# Substitutions in a minibinder against a zona occludens toxin domain protein

The target was a zona occludens toxin N-terminal domain-containing protein from Pseudomonadaceae.

Target sequence: MTPPKIAYLEISPRQTGKTERLIQLAQPYLVAGRKVCFVTVKGLVEDLRRRLPGAVILEDGEDVLFGEDVENAVWFYDEFDWLNSTRIRADAFYATTPRFQRTAGINTSENDLLLRLIEANNRYFCRYTWQIHMSDILEEARASHSPEEFRLLYLGEFLK

Starting binder: SVFRLIAKRFRDEFGLEGILQFDFLSPDEFYVADYENGKNFKVIVKDGIVSAEEISEEEYDKLQ

Folding the sequences together gives this model.
């Protein structure tokens, strides 16, 4: 069975604006009166409730209240590589910093959610990288991480 | 949806059949990398016109 087509897939390094971009993508749907369901990490929930009034903001694995029409909602999954409850939904929006390194041939779209999302996005994704003037932050990150962790988290290199 | 059309154009025009990574440096300038074919492109969008130029792997790596 062919997985549904999604609307957006971003795989970007830490602190490159992923959550902000998802918020911006959600706002027109709220203005248009659509129900928006936005799943994120626990630490961001309170801020998102203030920034997206009217949206249903959910932690990982949190159920929607009885009677909510979630099947007609526009879904957003923030930091999905750090979530356990992410589902592939038609026309939904996805962004993450990669949490796990993938190895071609071992990790496939049949056993890995991120690779399955790439297939659901017509085999492309967007990445926003650090601007050159942020080099002090990247230098400190490089010094405080293994080379593998740095490439994964701060360069977004998730597939060998 | 615009990136879906650009991806299709890239597959048709340049024969790109792999996973395409779109790297954004600004709203109007981005790079496309084809993981499976080792081809890299610089893309500029201006006034709705998309122009693309193949670049070397060395030039692409300097953007990382």
């Amino acid at each position: 069975m062919t997985p549904p087509k999604i609307a957006y897939l971003e795989i970007s390094p830490r602190q490159t604006g992923k959550t902000e971009r998802l918020i911006q993508l959600a706002q027109p749907y709220l203005v248009a009166g659509r129900k928006v369901c936005f799943v994120t990490v626990k630490g961001l929930v309170e801020d998102l409730r203030r920034r997206l009034p009217g949206a249903v903001i959910l932690e990982d694995g949190e159920d929607v209240l009885f009677g909510e029409d979630v099947e007609n909602a526009v879904w957003f999954y923030d930091e999905f590589d750090w979530l356990n409850s992410t589902r592939i939904r038609a026309d939904a929006f996805y962004a993450t910093t990669p949490r796990f390194q993938r190895t071609a041939g071992i990790n496939t779209s049949e056993n890995d959610l991120l690779l399955r999302l790439i297939e659901a996005n017509n085999r492309y994704f967007c990445r926003y990288t650090w601007q050159i003037h942020m080099s002090d932050i990247l230098e400190e990150a490089r010094a405080s991480h293994s080379p593998e962790e740095f490439r994964l988290l701060y360069l977004g290199e998730f597939l060998k | 949806s615009v990136f879906r059309l650009i991806a299709k154009r890239f597959r048709d025009e340049f024969g790109l059949e792999g996973i395409l990574q779109f790297d954004f440096l600004s709203p109007d300038e981005f790079y496309v990398a084809d993981y499976e074919n080792g081809k890299n492109f610089k893309v500029i969008v201006k006034d709705g016109i998309v122009s693309a130029e193949e670049i070397s792997e060395e030039e692409y790596d300097k953007l990382q």

All structures and binding outcomes described here were computed, and none was measured.

## 1. Glu29→Ser

The prediction for Glu29→Ser was essentially unaltered binding. Position 29, on the binder's second strand, made no persistent contact with the target as either residue, which probably made its charge dispensable. Binder Phe22 lost contact with target Cys126 at no evident cost. The starting design remained the incumbent.

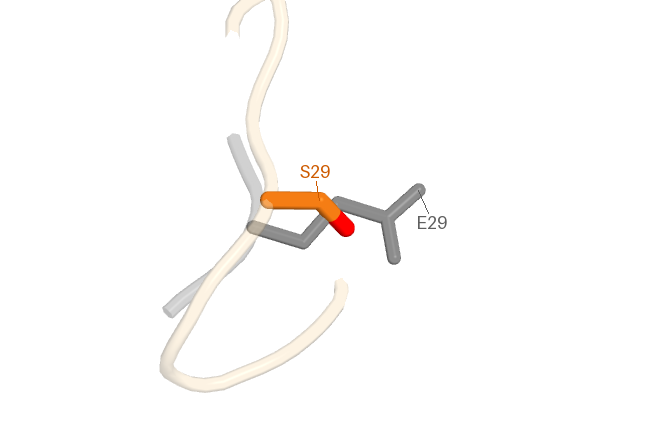
Glu29→Ser, with the old side chain gray and the new one orange; target residues, blue in close-ups, are too distant to appear here. Dashes in these pictures mark polar contacts in a single prediction; the text counts only contacts that most of the models share.

## 2. Phe22→Ile

When introduced into the binder, Phe22→Ile greatly improved predicted binding. Position 22 lay on the first strand, hydrogen-bonded backbone to backbone with target Phe125 and Arg127. The phenyl ring had rested against target Tyr124 and Cys126; isoleucine kept the strand pairing and the Tyr124 contact.

The surroundings shifted too. Binder Phe3 moved from target Tyr124 to Tyr128, and binder Arg4 gave up its packing and backbone hydrogen bond with Tyr124. Binder Glu17 gained a backbone hydrogen bond to target Arg123, while binder Asp23 settled against target Arg127. The smaller, β-branched side chain may have suited the strand and let the binder seat itself better. This mutant became the incumbent.

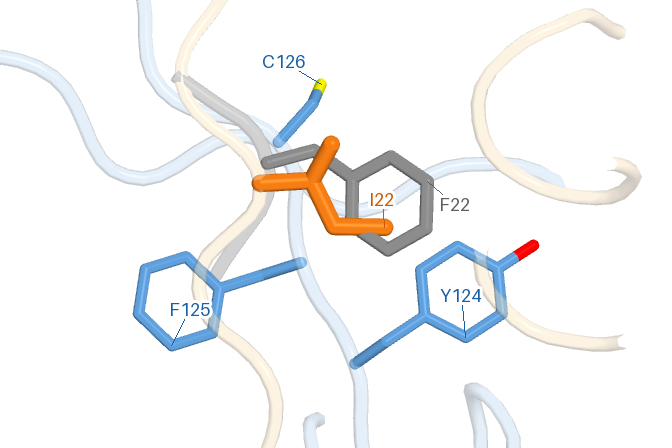
Phe22→Ile beside target Tyr124, Phe125 and Cys126.

## 3. Asp23→Tyr

With Asp23→Tyr, the binder was predicted to grip the target far less well. On the first strand, aspartate had formed a salt bridge with target Arg127. Tyrosine lay against that arginine and reached target Thr129, but carried no charge. The added packing apparently could not replace the ion pair, and Asp23 stayed.

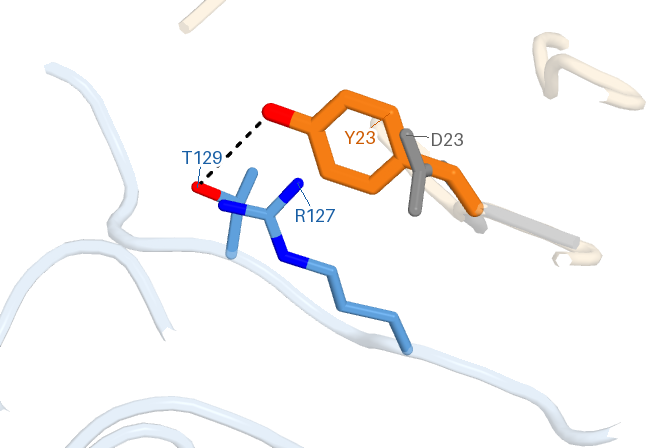
Asp23→Tyr with target Arg127 and Thr129.

## 4. Arg4→Glu

Modelling Arg4→Glu gave much the same binding as the incumbent. This arginine in the binder's first helix only grazed target Ala7 and Tyr124, whereas glutamate formed a salt bridge with target Lys5. Peripheral ion pairs often return little more than the cost of desolvating and ordering them, which may have applied here. The substitution was not kept.

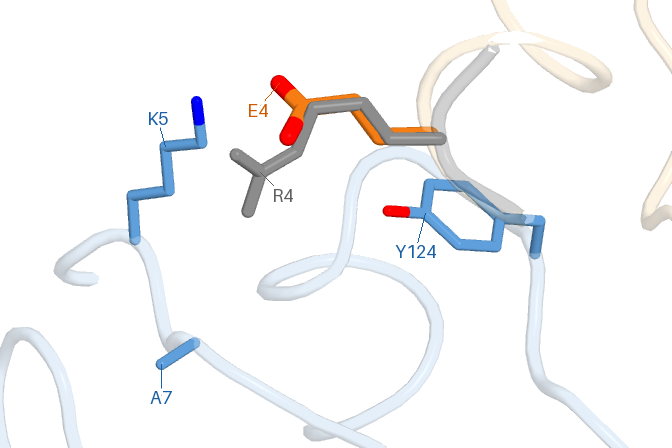
Arg4→Glu near target Lys5, Ala7 and Tyr124.

## 5. Leu20→Tyr + Ile22→Leu

Introducing Leu20→Tyr + Ile22→Leu severely impaired predicted binding. Both first-strand positions retained their backbone pairing and their contact with target Tyr124, but binder Arg11 lost its hydrogen bond to the backbone of target Arg123. Extra bulk at 20 or altered branching at 22 could have disturbed the fit, though their effects could not be separated. The incumbent stood.

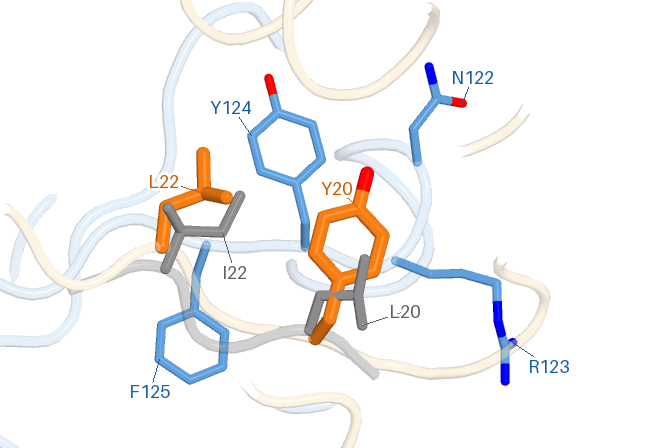
Leu20→Tyr + Ile22→Leu with target Asn122, Arg123, Tyr124 and Phe125.

## 6. Phe3→Asp + Arg4→Glu

With Phe3→Asp + Arg4→Glu, the modelled grip was weaker. Phe3, in the binder's first helix, had leaned on target Cys126 and Tyr128; aspartate met Tyr124 and Cys126 instead. Binder Glu4 merely brushed target Lys5 and Tyr124, and binder Phe24 gained contact with Cys126. Since Arg4→Glu alone had been neutral, exchanging an aromatic ring for a charge at position 3 was the likelier cause. Neither substitution was retained.

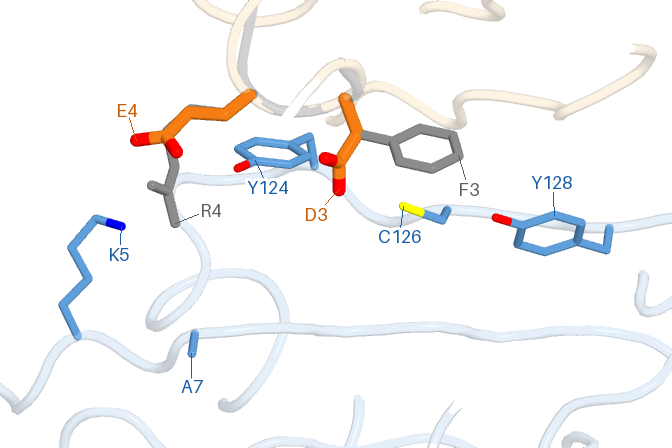
Phe3→Asp + Arg4→Glu among target Lys5, Ala7, Tyr124, Cys126 and Tyr128.

## 7. Gly18→Arg + Leu20→Ile

The computed result for Gly18→Arg + Leu20→Ile was much poorer binding. Binder loop position 18 still only skimmed target Arg123, and Ile20 preserved leucine's strand contacts. Binder Arg11, however, lost its hydrogen bonds to the backbone of target Asn122 and Arg123, although it also escaped the nearby positive charge of Arg123. Losing glycine's flexibility or adding a β-branch at 20 may have displaced it. The incumbent was unchanged.

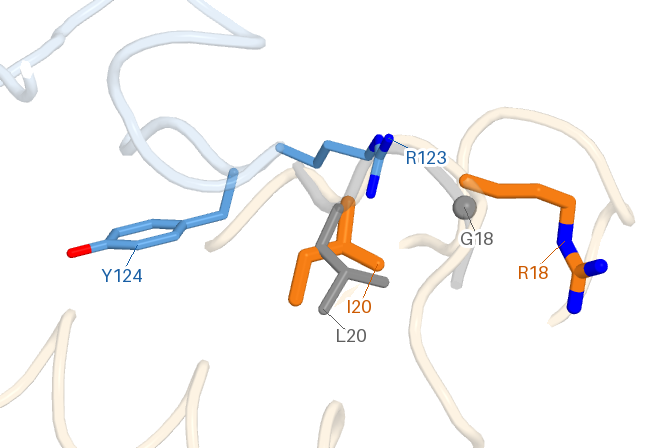
Gly18→Arg + Leu20→Ile beside target Arg123 and Tyr124.

## 8. Gln21→Tyr + Gln64→Glu

Placed in the incumbent, Gln21→Tyr + Gln64→Glu sharply reduced predicted binding. Binder Gln21 had lain against target Phe125 and Arg127, and the binder's C-terminal Gln64 had hydrogen-bonded to the same arginine. The mutant could not be positioned reliably on the target, so there were no trustworthy new contacts to explain the loss. It was set aside.

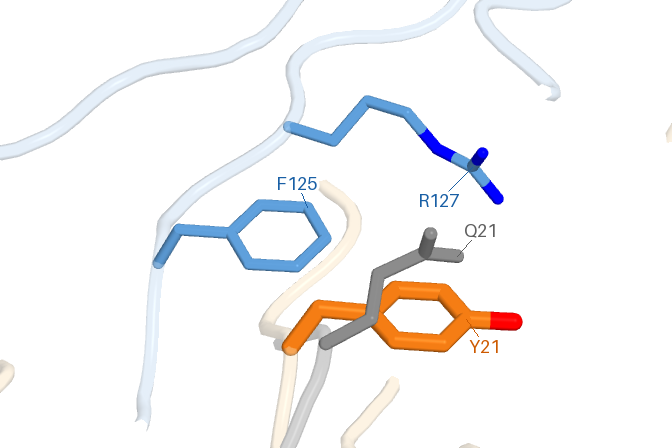
Gln21→Tyr with target Phe125 and Arg127.

## 9. Gln21→Phe

Carrying Gln21→Phe alone, the binder was expected to hold the target far more weakly. The ring kept contact with target Phe125 but left Arg127 for target Phe158 and Leu159. Meanwhile, binder Tyr35 came away from Phe125, and binder Gln64 lost its hydrogen bond to Arg127. An aromatic group here seemed to win hydrophobic contacts at its neighbours' expense, and glutamine stayed.

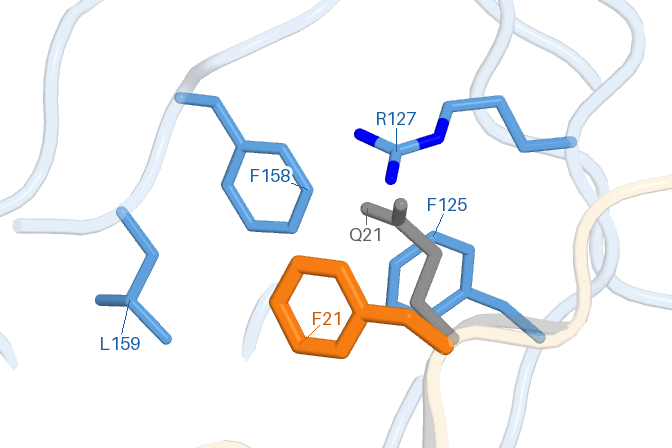
Gln21→Phe among target Phe125, Arg127, Phe158 and Leu159.

## 10. Arg11→Glu + Leu20→Asp

For Arg11→Glu + Leu20→Asp, the prediction was a large loss of binding. No dependable arrangement of the complex emerged. Glutamate's side chain could not donate the hydrogen bonds that binder Arg11 had made to the target backbone, and aspartate was a poor substitute for leucine against target Tyr124. Either might have caused the loss, and both were dropped.

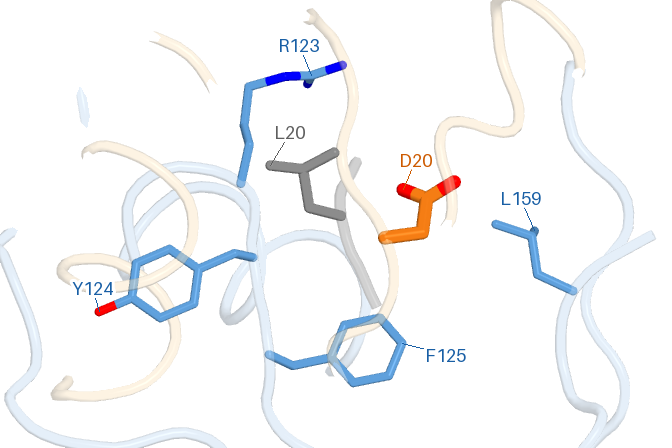
Leu20→Asp laid onto the incumbent's pose, with target Arg123, Tyr124, Phe125 and Leu159.

## 11. Leu20→Val + Asp23→Gln

Once introduced, Leu20→Val + Asp23→Gln greatly weakened computed binding. Valine maintained the strand pairing and the contact with target Tyr124. Glutamine touched and hydrogen-bonded to target Arg127 and Thr129, but the salt bridge was gone. Like mutant 3, this suggested that the charge at 23 mattered, although the shorter valine may have contributed. The incumbent held.

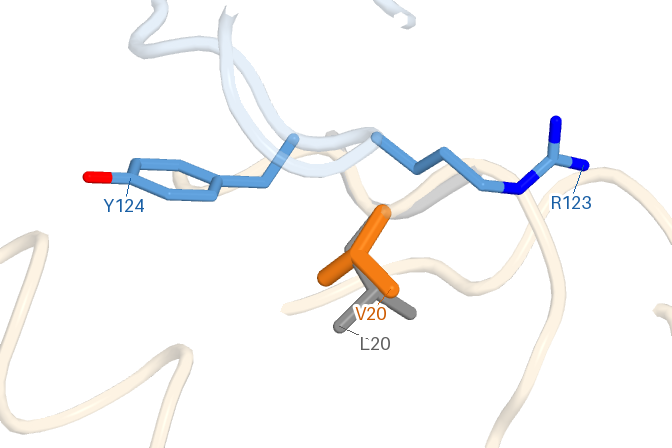
Leu20→Val beside target Arg123 and Tyr124.

## 12. Gln21→Leu + Ile22→Lys

With Gln21→Leu + Ile22→Lys, the predicted grip was far worse. The binder's placement was too uncertain for contacts to be read. In the incumbent's geometry, these first-strand substitutions would have removed a polar amide beside target Arg127 and put a charge where isoleucine met target Tyr124, both plausible penalties. Neither went forward.

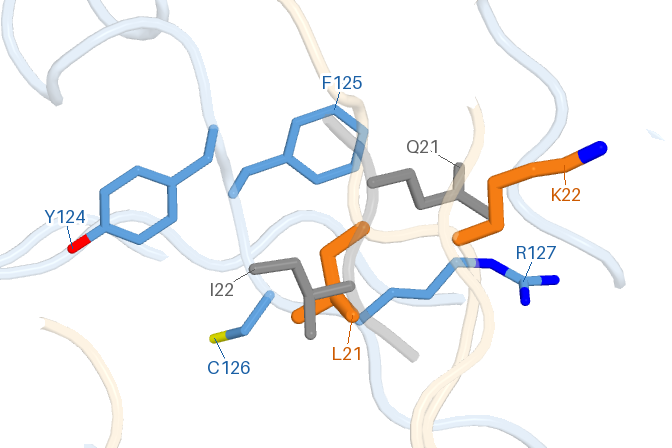
Gln21→Leu + Ile22→Lys laid onto the incumbent's pose, with target Tyr124, Phe125, Cys126 and Arg127.

## 13. Glu17→Asp

Modelling Glu17→Asp indicated little change in binding. This binder loop residue kept both its charge and its backbone hydrogen bond to target Arg123, an interaction apparently indifferent to the shorter side chain. The incumbent retained Glu17.

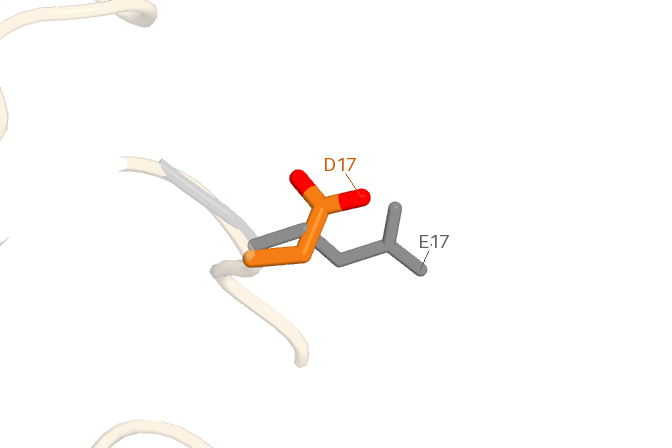
Glu17→Asp, with no target residue near enough to be drawn.

## 14. Gln21→Leu + Ile22→Leu

Bringing Gln21→Leu + Ile22→Leu into the binder strongly impaired predicted binding. As with mutant 12, no reliable complex was obtained, so a charge at 22 was not needed for that outcome. Every mutant that replaced binder Gln21 had fared badly, which cast suspicion there, but Leu22 had also featured in mutant 5 and could not be cleared. The pair was discarded.

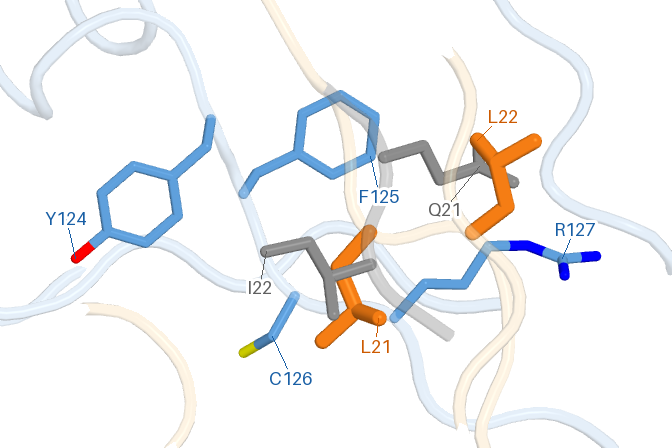
Gln21→Leu + Ile22→Leu superimposed on the incumbent's pose, with target Tyr124, Phe125, Cys126 and Arg127.

## 15. Ile19→Ala

With Ile19→Ala, the binder was predicted to grip less well. From the loop preceding the first strand, isoleucine had covered target Ile118 and Phe125. Alanine scarcely reached target Ile118 and Arg123, probably leaving that hydrophobic patch underfilled. Ile19 was kept.

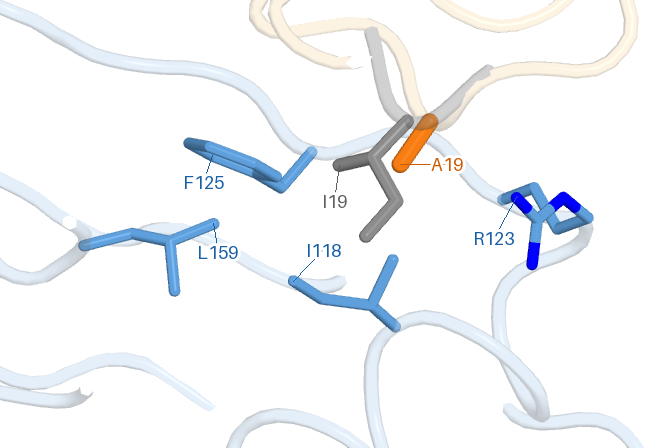
Ile19→Ala with target Ile118, Arg123, Phe125 and Leu159.

## 16. Ala33→Lys + Asn37→Glu

The computed outcome for Ala33→Lys + Asn37→Glu was improved binding. Neither position 33, on the binder's second strand, nor 37, in the following loop, engaged the target consistently before or after. Binder Glu36 even lost its salt bridge with target Arg123. The contacts did not explain the gain, and neither substitution was tested alone. Both joined Ile22 in the new incumbent.

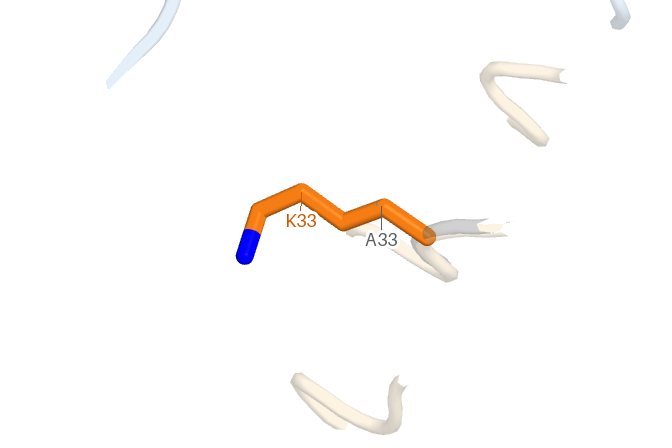
Ala33→Lys, with no target residue close enough to show.

## 17. Arg4→Glu + Ile22→Pro

Added to this incumbent, Arg4→Glu + Ile22→Pro drastically lowered predicted binding. The mutant had no well-defined position on the target. Arg4→Glu had been neutral earlier, so proline was the stronger suspect: it lacks an amide hydrogen and constrains the backbone, which here had paired with target Phe125 and Arg127. The incumbent stayed.

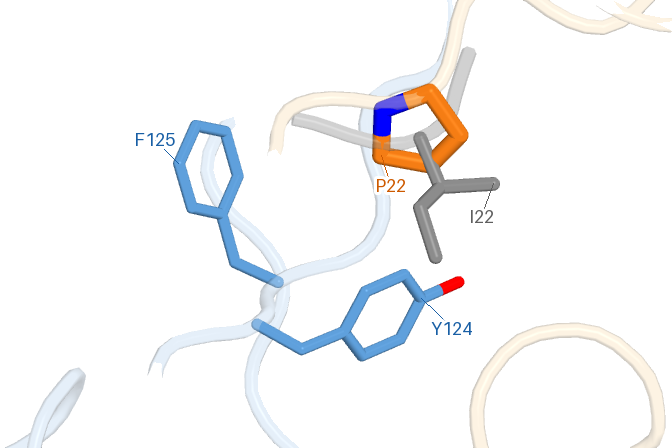
Ile22→Pro beside target Tyr124 and Phe125.

## 18. Ile19→Asp + Phe24→Glu

With Ile19→Asp + Phe24→Glu, the modelled hold on the target was much weaker. Binder Asp19 still touched target Ile118 and gained a salt bridge with target Arg123, but lost Phe125. Binder Glu24 preserved the backbone pairing with target Arg127 and the contact with Tyr128. Carboxylates were presumably poor replacements at these hydrophobic contacts despite the new ion pair, and neither was adopted.

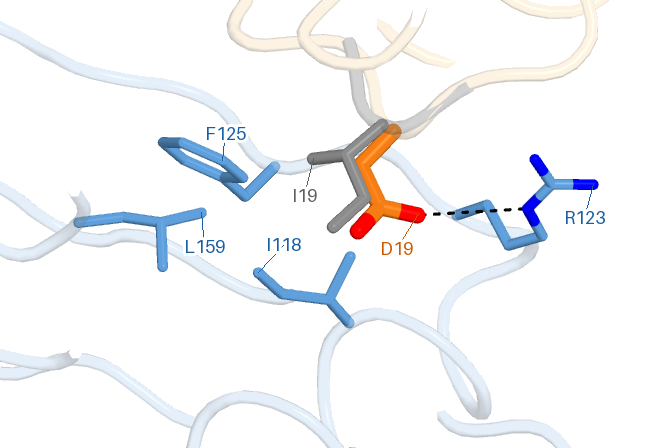
Ile19→Asp among target Ile118, Arg123, Phe125 and Leu159.

## The final design and what the target wants

The best design carried Phe22→Ile + Ala33→Lys + Asn37→Glu. It was predicted to bind far better than the start, with a confidently modelled interface.

Final binder: SVFRLIAKRFRDEFGLEGILQIDFLSPDEFYVKDYEEGKNFKVIVKDGIVSAEEISEEEYDKLQ

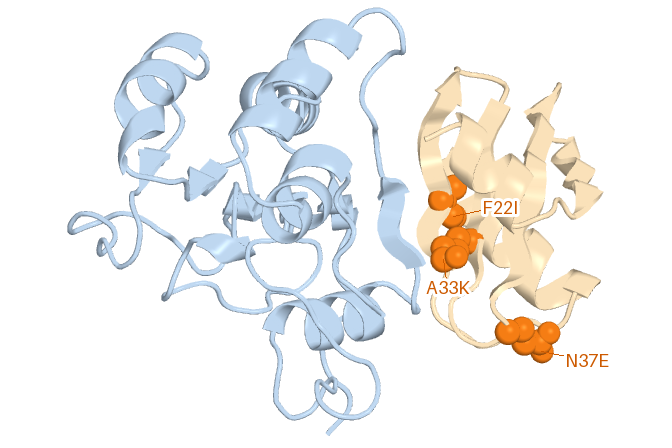
The final complex, with the target pale blue, the binder pale orange and the side chains that differ from the start as orange spheres.

The predictions favored a binder strand whose residues 20, 22 and 24 paired with the target backbone from Arg123 to Arg127, supported by hydrophobic side chains. Binder Ala7, Leu20 and Ile22 gathered around target Tyr124, with isoleucine much preferred to phenylalanine at 22. Binder Ile19 covered target Ile118 and Phe125, binder Phe3 and Phe24 met target Tyr128, and binder Tyr35 lay against target Phe125 and Leu159.

Among polar residues, the favored binder had Asp23 forming a salt bridge with target Arg127, its own Gln21 and Gln64 alongside, and Arg11 donating hydrogen bonds to the backbone of target Asn122 and Arg123. Evidence for binder positions 3, 11, 20, 24 and 64 came only from paired substitutions and was therefore less direct. Positions 4, 17 and 29 tolerated the single substitutions tried, while Lys33 and Glu37 helped together without steady target contact.

The predictions argued against neutralizing binder Asp23, making position 21 hydrophobic or aromatic, and trimming Ile19. Less directly, they disfavored replacing Leu20, charging the hydrophobic contacts or putting proline in the paired strand. An extra salt bridge or packing contact was not by itself enough to improve predicted binding.